Interviewer: The target is a DUF3299 domain-containing protein from Verrucomicrobiota: MNTHLTFRKIALLLALGFQVAVMNGQAPAPVDLTPKKIVVDGKEMFQLGFDKLSSFTYTLVDAGTGATPEEIEAHLKKDPVPAWVHLYDNQRVMLTGYMMPLQIENGRSKKFVMMRDVNTCCYGAVPNMNDYLVVTMAGEGIEVVQDVPVDLVGVFHIDHRYEGGYVVSLFAMTGEKFLGPRK

The starting nanobody, numbered sequentially, is: QVQLQESGGGLVQAGGSLRLSCATSTHTLSRYNMAWFRQAPGKEREFVAVLNWIDGTTDYANSVKNRFTISRDNAKNTVYLQMNSLKPEDTAVYYCAATRNRLRGYLRLIYDNWGQGTQVTVSS

Predicted structure:
Amino acid sequence: MNTHLTFRKIALLLALGFQVAVMNGQAPAPVDLTPKKIVVDGKEMFQLGFDKLSSFTYTLVDAGTGATPEEIEAHLKKDPVPAWVHLYDNQRVMLTGYMMPLQIENGRSKKFVMMRDVNTCCYGAVPNMNDYLVVTMAGEGIEVVQDVPVDLVGVFHIDHRYEGGYVVSLFAMTGEKFLGPRK
Amino acid sequence: QVQLQESGGGLVQAGGSLRLSCATSTHTLSRYNMAWFRQAPGKEREFVAVLNWIDGTTDYANSVKNRFTISRDNAKNTVYLQMNSLKPEDTAVYYCAATRNRLRGYLRLIYDNWGQGTQVTVSS
């Protein structure tokens, strides 16, 4: 009795332990980088979010880290943006993120940041360059919606630029259609 | 909204020093990235120095590292730019700027509060 129960309990505990360890997420779950296409208003496009864009470590190499102009040039030639991101370069996407307006006119913004996280006062950490992007709306500005994720359709760009020895951009987007808060 | 007023500009010979001041309307300077930008004729406004509020760190444009120092006096609600070893290429209008945005403080695009500027002219 004890031997039969012990073997079945051991096999069941090993199976449960394996499932529990995997389901408990003892290590961070791997990010699924598989491209996903969706249809919005009858048009097929990529779905893109900061779950993917923030999944890699962007190595900051600029004047703030003590880099010379020659070191910056070498860094750019190596292309610090992973190859899988280039799939989305100059492609129409639906992007989900948190809106931080840069300009507001009559409660609307034509230029704003889309961020991985809420722009909350008193954060201890500065966002990395791949945790946000600058949106310029191709058309009219959109209503300002803060503190909840929003969906935006537009053209995603890799826009890696330096000014004065500092990296000032990594990603950008030409905004086409605001879909509003995610339900 | 913070009101900003620069002072301390003027004419100085190369190798000289100036200290710029930025009087602010807030007694809570520690809640802002406080930055200096400059604009030479025909050029875009460029980053000079920032005191980051999130972590208290400073950043400097490569062209001014080890010559310029940004500082603040919270009791006086004032930000300073000490400029040493001045060069003719430092000639510009210097602007004080402020933001509560938590992005990197050298990014010109995040600043929504600006002073009127003060002229610095460095002669050969």
């Amino acid at each position: 009795m004890n031997t039969h129960l012990t073997f079945r309990k051991i096999a069941l505990l090993l199976a449960l332990g394996f499932q529990v360890a995997v389901m408990n997420g003892q290590a961070p779950a791997p990010v699924d980088l598989t491209p996903k296409k969706i249809v919005v208003d009858g048009k097929e496009m990529f779905q893109l979010g900061f779950d993917k864009l923030s999944s890699f470590t962007y190595t900051l190499v600029d004047a703030g880290t003590g880099a010379t102009p020659e070191e910056i040039e070498a860094h750019l030639k190596k292309d610090p943006v992973p190859a899988w991101v280039h799939l989305y370069d100059n492609q129409r996407v639906m992007l989900t993120g948190y809106m931080m307006p840069l300009q507001i006119e009559n409660g609307r913004s034509k230029k704003f940041v889309m961020m991985r996280d809420v722009n909350t006062c008193c954060y201890g950490a500065v966002p990395n360059m791949n945790d946000y992007l600058v949106v310029t709306m191709a058309g009219e500005g959109i209503e300002v919606v803060q503190d909840v994720p929003v969906d935006l359709v537009g053209v995603f760009h890799i826009d890696h630029r330096y000014e004065g020895g500092y990296v000032v951009s990594l990603f950008a987007m030409t905004g086409e259609k605001f879909l509003g808060p995610r339900k | 909204q913070v009101q900003l007023q620069e002072s301390g500009g003027g004419l100085v010979q190369a190798g000289g020093s100036l200290r710029l001041s930025c009087a602010t309307s807030t007694h809570t300077l520690s809640r802002y990235n406080m930055a200096w930008f400059r604009q030479a004729p025909g050029k875009e406004r460029e980053f000079v120095a920032v005191l980051n509020w999130i972590d208290g760190t400073t950043d400097y444009a490569n062209s001014v590292k080890n010559r310029f120092t940004i500082s603040r006096d919270n009791a006086k609600n004032t930000v300073y730019l000490q400029m040493n070893s001045l060069k003719p290429e430092d000639t510009a209008v210097y602007y004080c700027a402020a933001t509560r945005n938590r992005l990197r403080g050298y990014l010109r695009l995040i600043y929504d509060n600006w002073g009127q500027g003060t002229q610095v002219t460095v002669s050969s």

Designer: All structures and binding outcomes here are computed predictions, not measurements.

Interviewer: The first trial makes N101T and Y106R in the binder's CDR3. What do the original residues touch?

Designer: N101 rests against the target's M100, while Y106 lies on its Y166 and hydrogen bonds to the V167 backbone. The variant is far inferior by the score, with no reliable pose. Arginine may suit that aromatic neighbour poorly, but either substitution could be responsible.

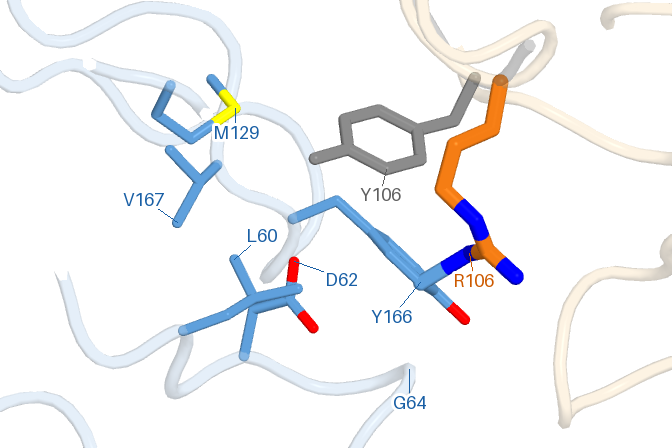
Y106R near target D62, Y166 and V167, with the old side chain gray, the new one orange and target residues blue. These views use one predicted model apiece and draw its polar contacts as dashes; the description keeps to bonds found in a majority of the models.

Interviewer: The starting design remains the parent, our running best. What about I54L with L107G?

Designer: I54, in CDR2, touches the target's G124, and L107 covers its V168. By the score, this pair is far inferior, and its placement is uncertain. Glycine removes a side chain and adds flexibility, which may unsettle CDR3.

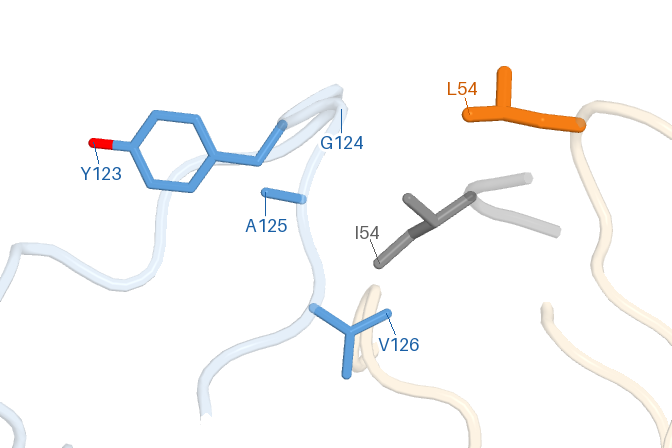
I54L, overlaid on the parent's pose, beside target Y123 to V126.

Interviewer: Next come W53G and L103F.

Designer: W53 leans on the target's C121, and L103 sits among its M100, V113, P127 and Y132. The result is far inferior by the score. Without a dependable pose, I cannot separate losing the tryptophan from enlarging the leucine.

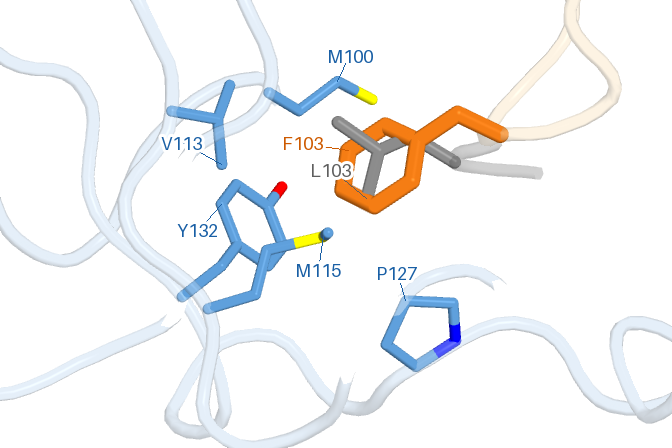
L103F among target M100, V113, M115, P127 and Y132.

Interviewer: And L103F with N101R?

Designer: N101 and L103 share the target's M100, at the hydrophobic patch L103 occupies. This variant is far superior by the score and becomes the parent. R101 keeps M100 and adds a hydrogen bond to the target's P101 backbone. F103 contacts M100, M115, P127 and Y132, plausibly filling the patch better, though the credit belongs to the pair. Phenylalanine evidently can fit, which casts suspicion on W53G in the previous trial, even though W53 now leaves the target's C121 and the binder's R100 takes over.

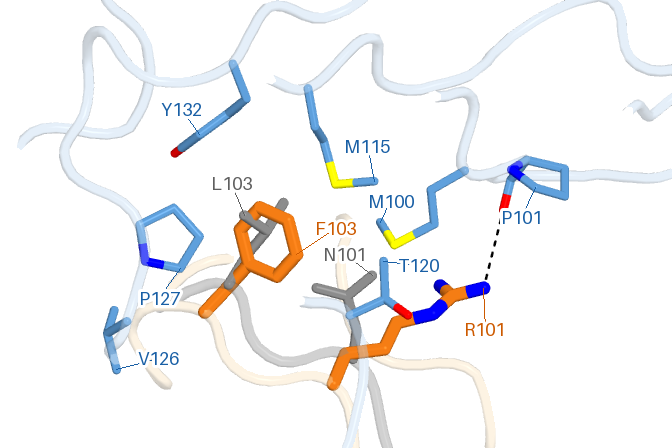
L103F and N101R with target M100, P101, M115, P127 and Y132.

Interviewer: What happens with I54S and L109F?

Designer: In this parent I54 has no lasting contact, and L109 touches only the target's L102. The pair is superior by the score, so both carry forward. S54 makes no steady contact either, but F109 spreads across the target's L102, V113, Y132 and V134. That broader hydrophobic coverage is the likelier explanation. The binder's N62 also gains a backbone hydrogen bond with target G164.

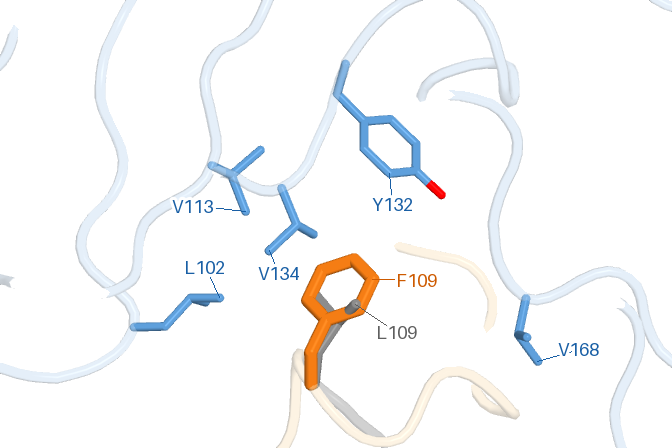
L109F beside target L102, V113, Y132 and V134.

Interviewer: How about R102Q and F103W?

Designer: R102 only grazes the target loop from N119 to P127, while F103 nestles against M100, M115, P127 and Y132. The outcome is far inferior by the score, and no convincing pose emerges. Tryptophan may be too bulky for a patch that accommodates leucine and phenylalanine.

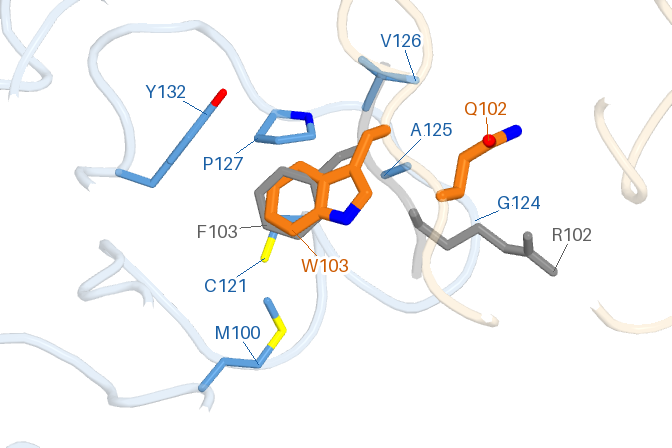
F103W and R102Q near target M100, C121, P127 and Y132.

Interviewer: Suppose two leucines go in, R104L and Y106L.

Designer: R104 touches the target's L60 and V126 and hydrogen bonds to its P127 backbone. Y106 now bonds to target D62 and lies on Y166. By the score the variant is far inferior, with no trustworthy placement. Leucine side chains cannot make either hydrogen bond, and losing both may be costly.

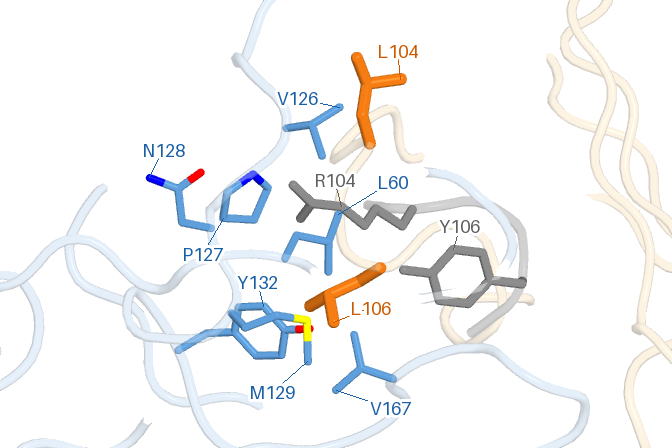
Y106L and R104L, overlaid on the parent's pose, near target L60, V126, P127 and V167.

Interviewer: And Y106L with D59W instead?

Designer: D59, in CDR2, shares the target's Y166 with Y106. This too is far inferior by the score and lacks a reliable pose. Changing two neighbours of one tyrosine may disrupt the fit around it. Y106L is common to both trials, but is never tested alone.

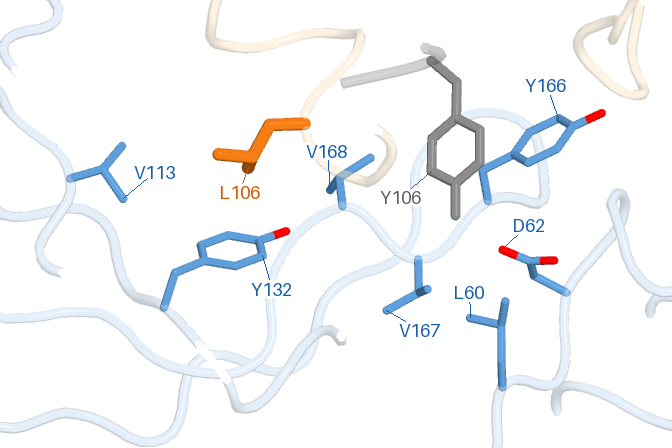
Y106L, overlaid on the parent's pose, near target D62, Y166 and V167.

Interviewer: What do R101T and L107I do?

Designer: R101 touches the target's M100 and bonds to its P101 backbone, and L107 covers its V168. These substitutions leave the design far inferior by the score. T101 and I107 retain the packing, but the P101 bond is gone, probably because threonine is too short. Farther away, the binder's D59 and N62 lose their hold on target Y166 and G164.

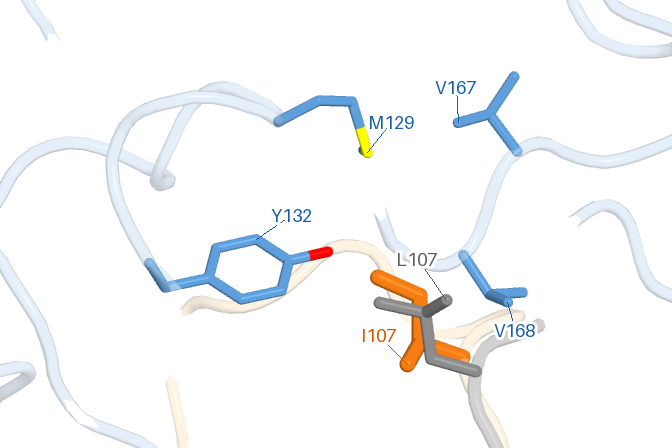
L107I near target M129, Y132, V167 and V168.

Interviewer: The next trial pairs L107Q with R108A.

Designer: L107 sits on the target's V168, and R108 forms a salt bridge with its E163. The variant is inferior by the score. Q107 keeps the packing and adds a hydrogen bond to the V168 backbone, whereas A108 holds no contact, so the lost bridge is a plausible cause. The binder's R104 also shifts from target V126 and P127 to D62, which loses its bond to Y106.

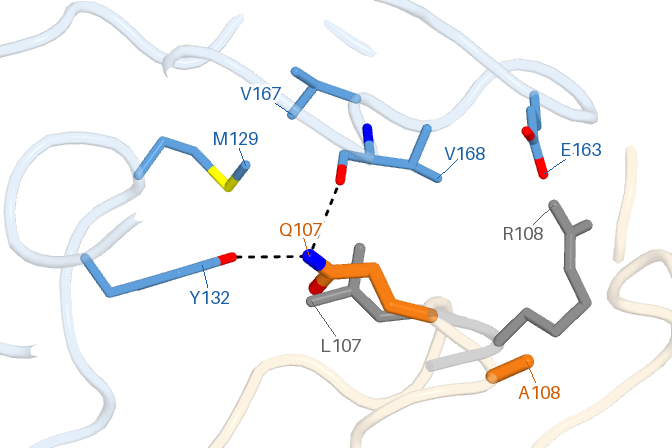
L107Q and R108A near target Y132, E163 and V168.

Interviewer: What about D59N and R104Y?

Designer: D59 rests on the target's Y166, and R104 spans its L60, V126 and P127. By the score, this combination is far inferior. The pose shifts: N59 hardly reaches Y166, and Y104 lies against target P127 and M129. R101 loses its backbone bond, and F103 slips off target M100 and Y132. A rigid ring replacing flexible arginine may displace the loop.

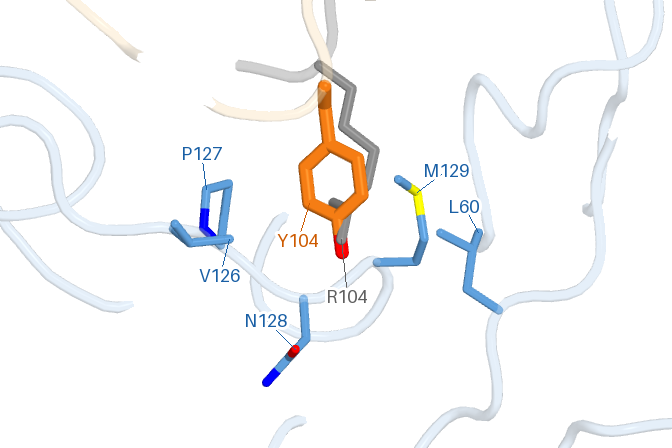
R104Y near target L60, V126, P127 and M129.

Interviewer: And R102Q with R108H?

Designer: R102 skims the target's loop around C121, while R108 pairs with its E163. The design comes out inferior by the score. Q102 settles against target C121 and C122, but H108 has no lasting partner, again suggesting a cost to losing the bridge. Since a pose survives with R102Q here, F103W looks the likelier source of the earlier disruption.

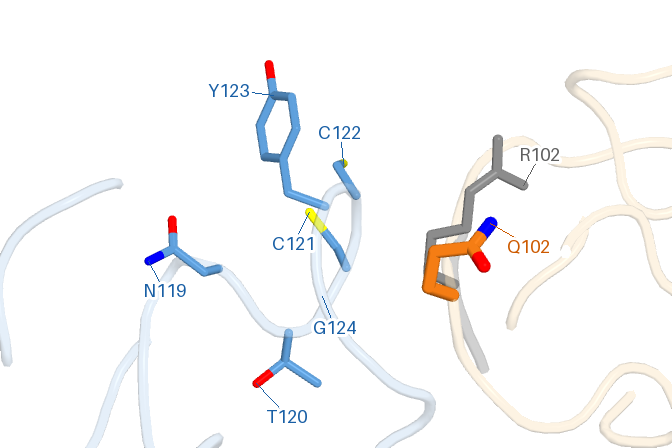
R102Q beside target N119 to G124, including C121 and C122.

Interviewer: How do R100Y and F109D fare?

Designer: R100 touches the target's C121, and F109 covers its L102, V113, Y132 and V134. This pair is inferior by the score. Y100 contacts both C121 and C122, and D109 forms a salt bridge with target K111. An exposed charge pair probably cannot repay uncovering that hydrophobic surface.

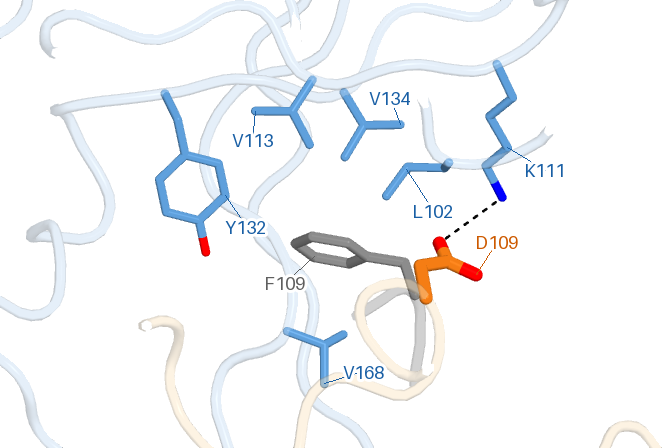
F109D near target L102, K111, V113, Y132 and V134.

Interviewer: Now take D59F and R102I.

Designer: D59 lies against the target's Y166, and R102 only brushes the loop around its C121. The variant is far inferior by the score. F59 packs against target G64 and Y166, and I102 against C121, while the binder's R101 loses its backbone bond. That loss may matter, but the contacts do not explain so large a drop.

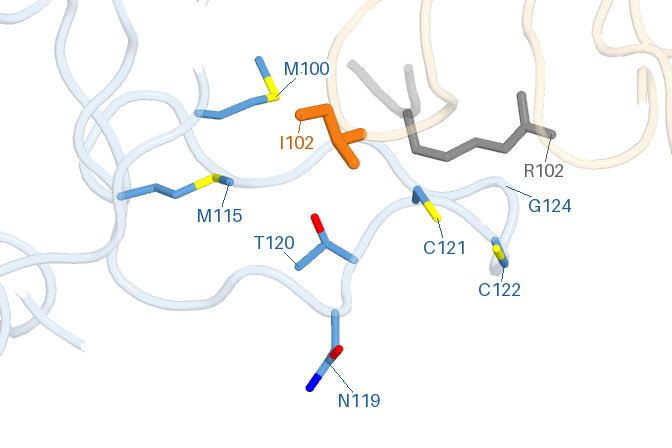
R102I near target N119, T120, C121 and C122.

Interviewer: What of F103Q with R108N?

Designer: F103 fills the patch at the target's M100, M115, P127 and Y132, and R108 bridges to its E163. Far inferior by the score, this variant has no dependable pose. Replacing R108 was less damaging in other pairs, so I suspect the polar amide in the hydrophobic patch.

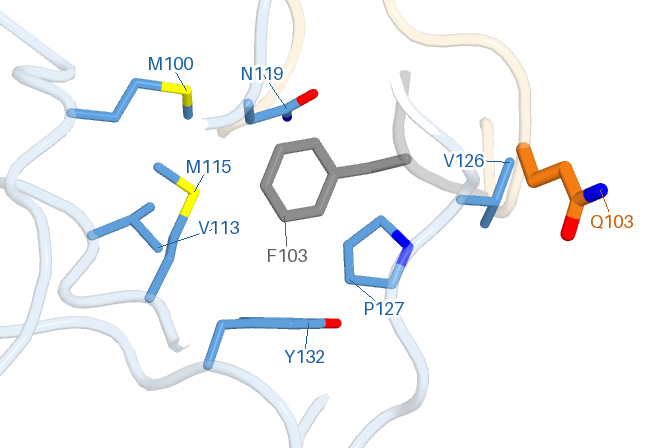
F103Q, overlaid on the parent's pose, among target M100, M115, P127 and Y132.

Interviewer: Then there are D59W and F109L.

Designer: D59 contacts the target's Y166, and F109 its patch around L102 and V134. By the score the result is far inferior, and its placement is unresolved. Earlier parents held a pose with leucine at 109, so tryptophan crowding Y166 seems the stronger suspect.

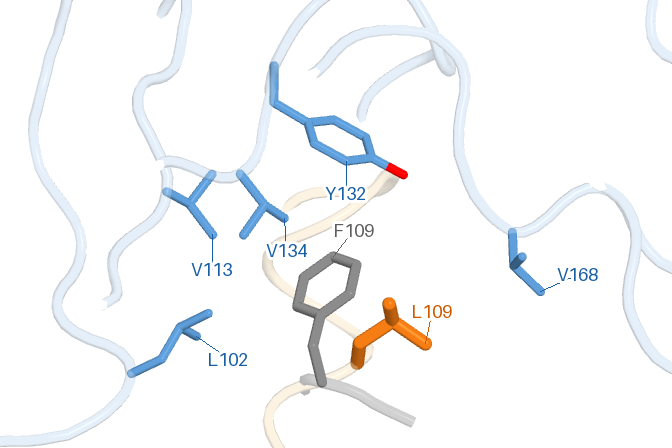
F109L, overlaid on the parent's pose, near target L102, V113, Y132 and V134.

Interviewer: What happens with Y106V and L107Q?

Designer: Y106 bonds to the target's D62 and lies on its Y166, while L107 covers its V168. This variant is superior by the score and becomes the parent. V106 keeps the Y166 contact. Q107 still packs on V168 and hydrogen bonds to its backbone and to target Y132. The binder's R104 gives up its P127 bond and forms a salt bridge with D62, and D59 gains a hydrogen bond to target Y166. This rearranged polar network probably offsets losing the tyrosine, though neither substitution is isolated.

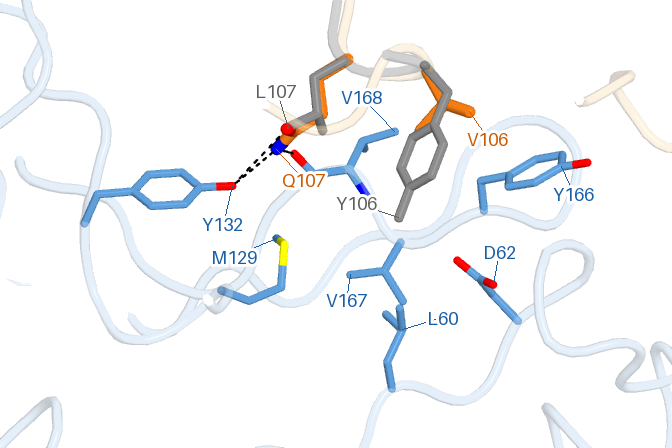
L107Q and Y106V near target D62, Y132, Y166 and V168.

Interviewer: Which design is best overall?

Designer: That one, carrying I54S, N101R, L103F, Y106V, L107Q and L109F. It is far superior to the start by the score, with a confidently predicted interface. Its sequence is: QVQLQESGGGLVQAGGSLRLSCATSTHTLSRYNMAWFRQAPGKEREFVAVLNWSDGTTDYANSVKNRFTISRDNAKNTVYLQMNSLKPEDTAVYYCAATRRRFRGVQRFIYDNWGQGTQVTVSS

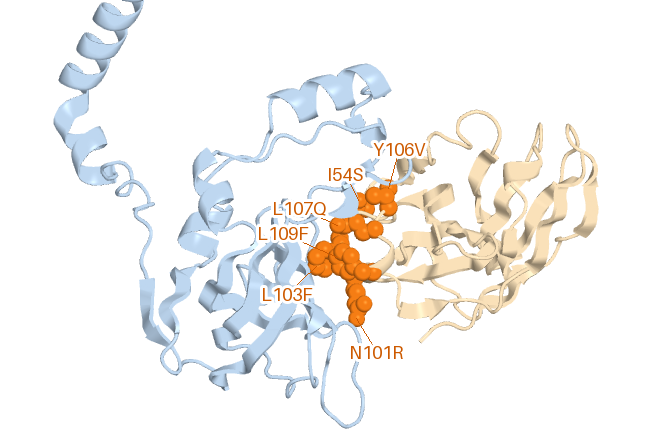
The final complex, with the target pale blue, the binder pale orange and side chains that differ from the start as orange spheres.

Interviewer: So what does this target want from a binder?

Designer: The predictions favor phenylalanines at binder positions 103 and 109, covering the target's hydrophobic surface around M100, L102, V113, P127, Y132 and V134. Around them, they favor long polar side chains: R101 reaching the target's P101 backbone, R104 pairing with its D62, and Q107 bonding to its Y132 and V168. The target's Y166 is held by the binder's F47, D59, Y60 and a compact V106, with N62 bonding to target G164 nearby. R108 seems worth keeping, since every variant replacing it is inferior, although its salt bridge is not among the final contacts.

Because substitutions come in pairs, the warnings are inferences. The predictions disfavor tryptophan or glutamine at 103, aspartate at 109, threonine at 101, leucine or tyrosine at 104, leucine or arginine at 106, glycine at 53 or 107, and replacing D59, even with a ring that adds contact.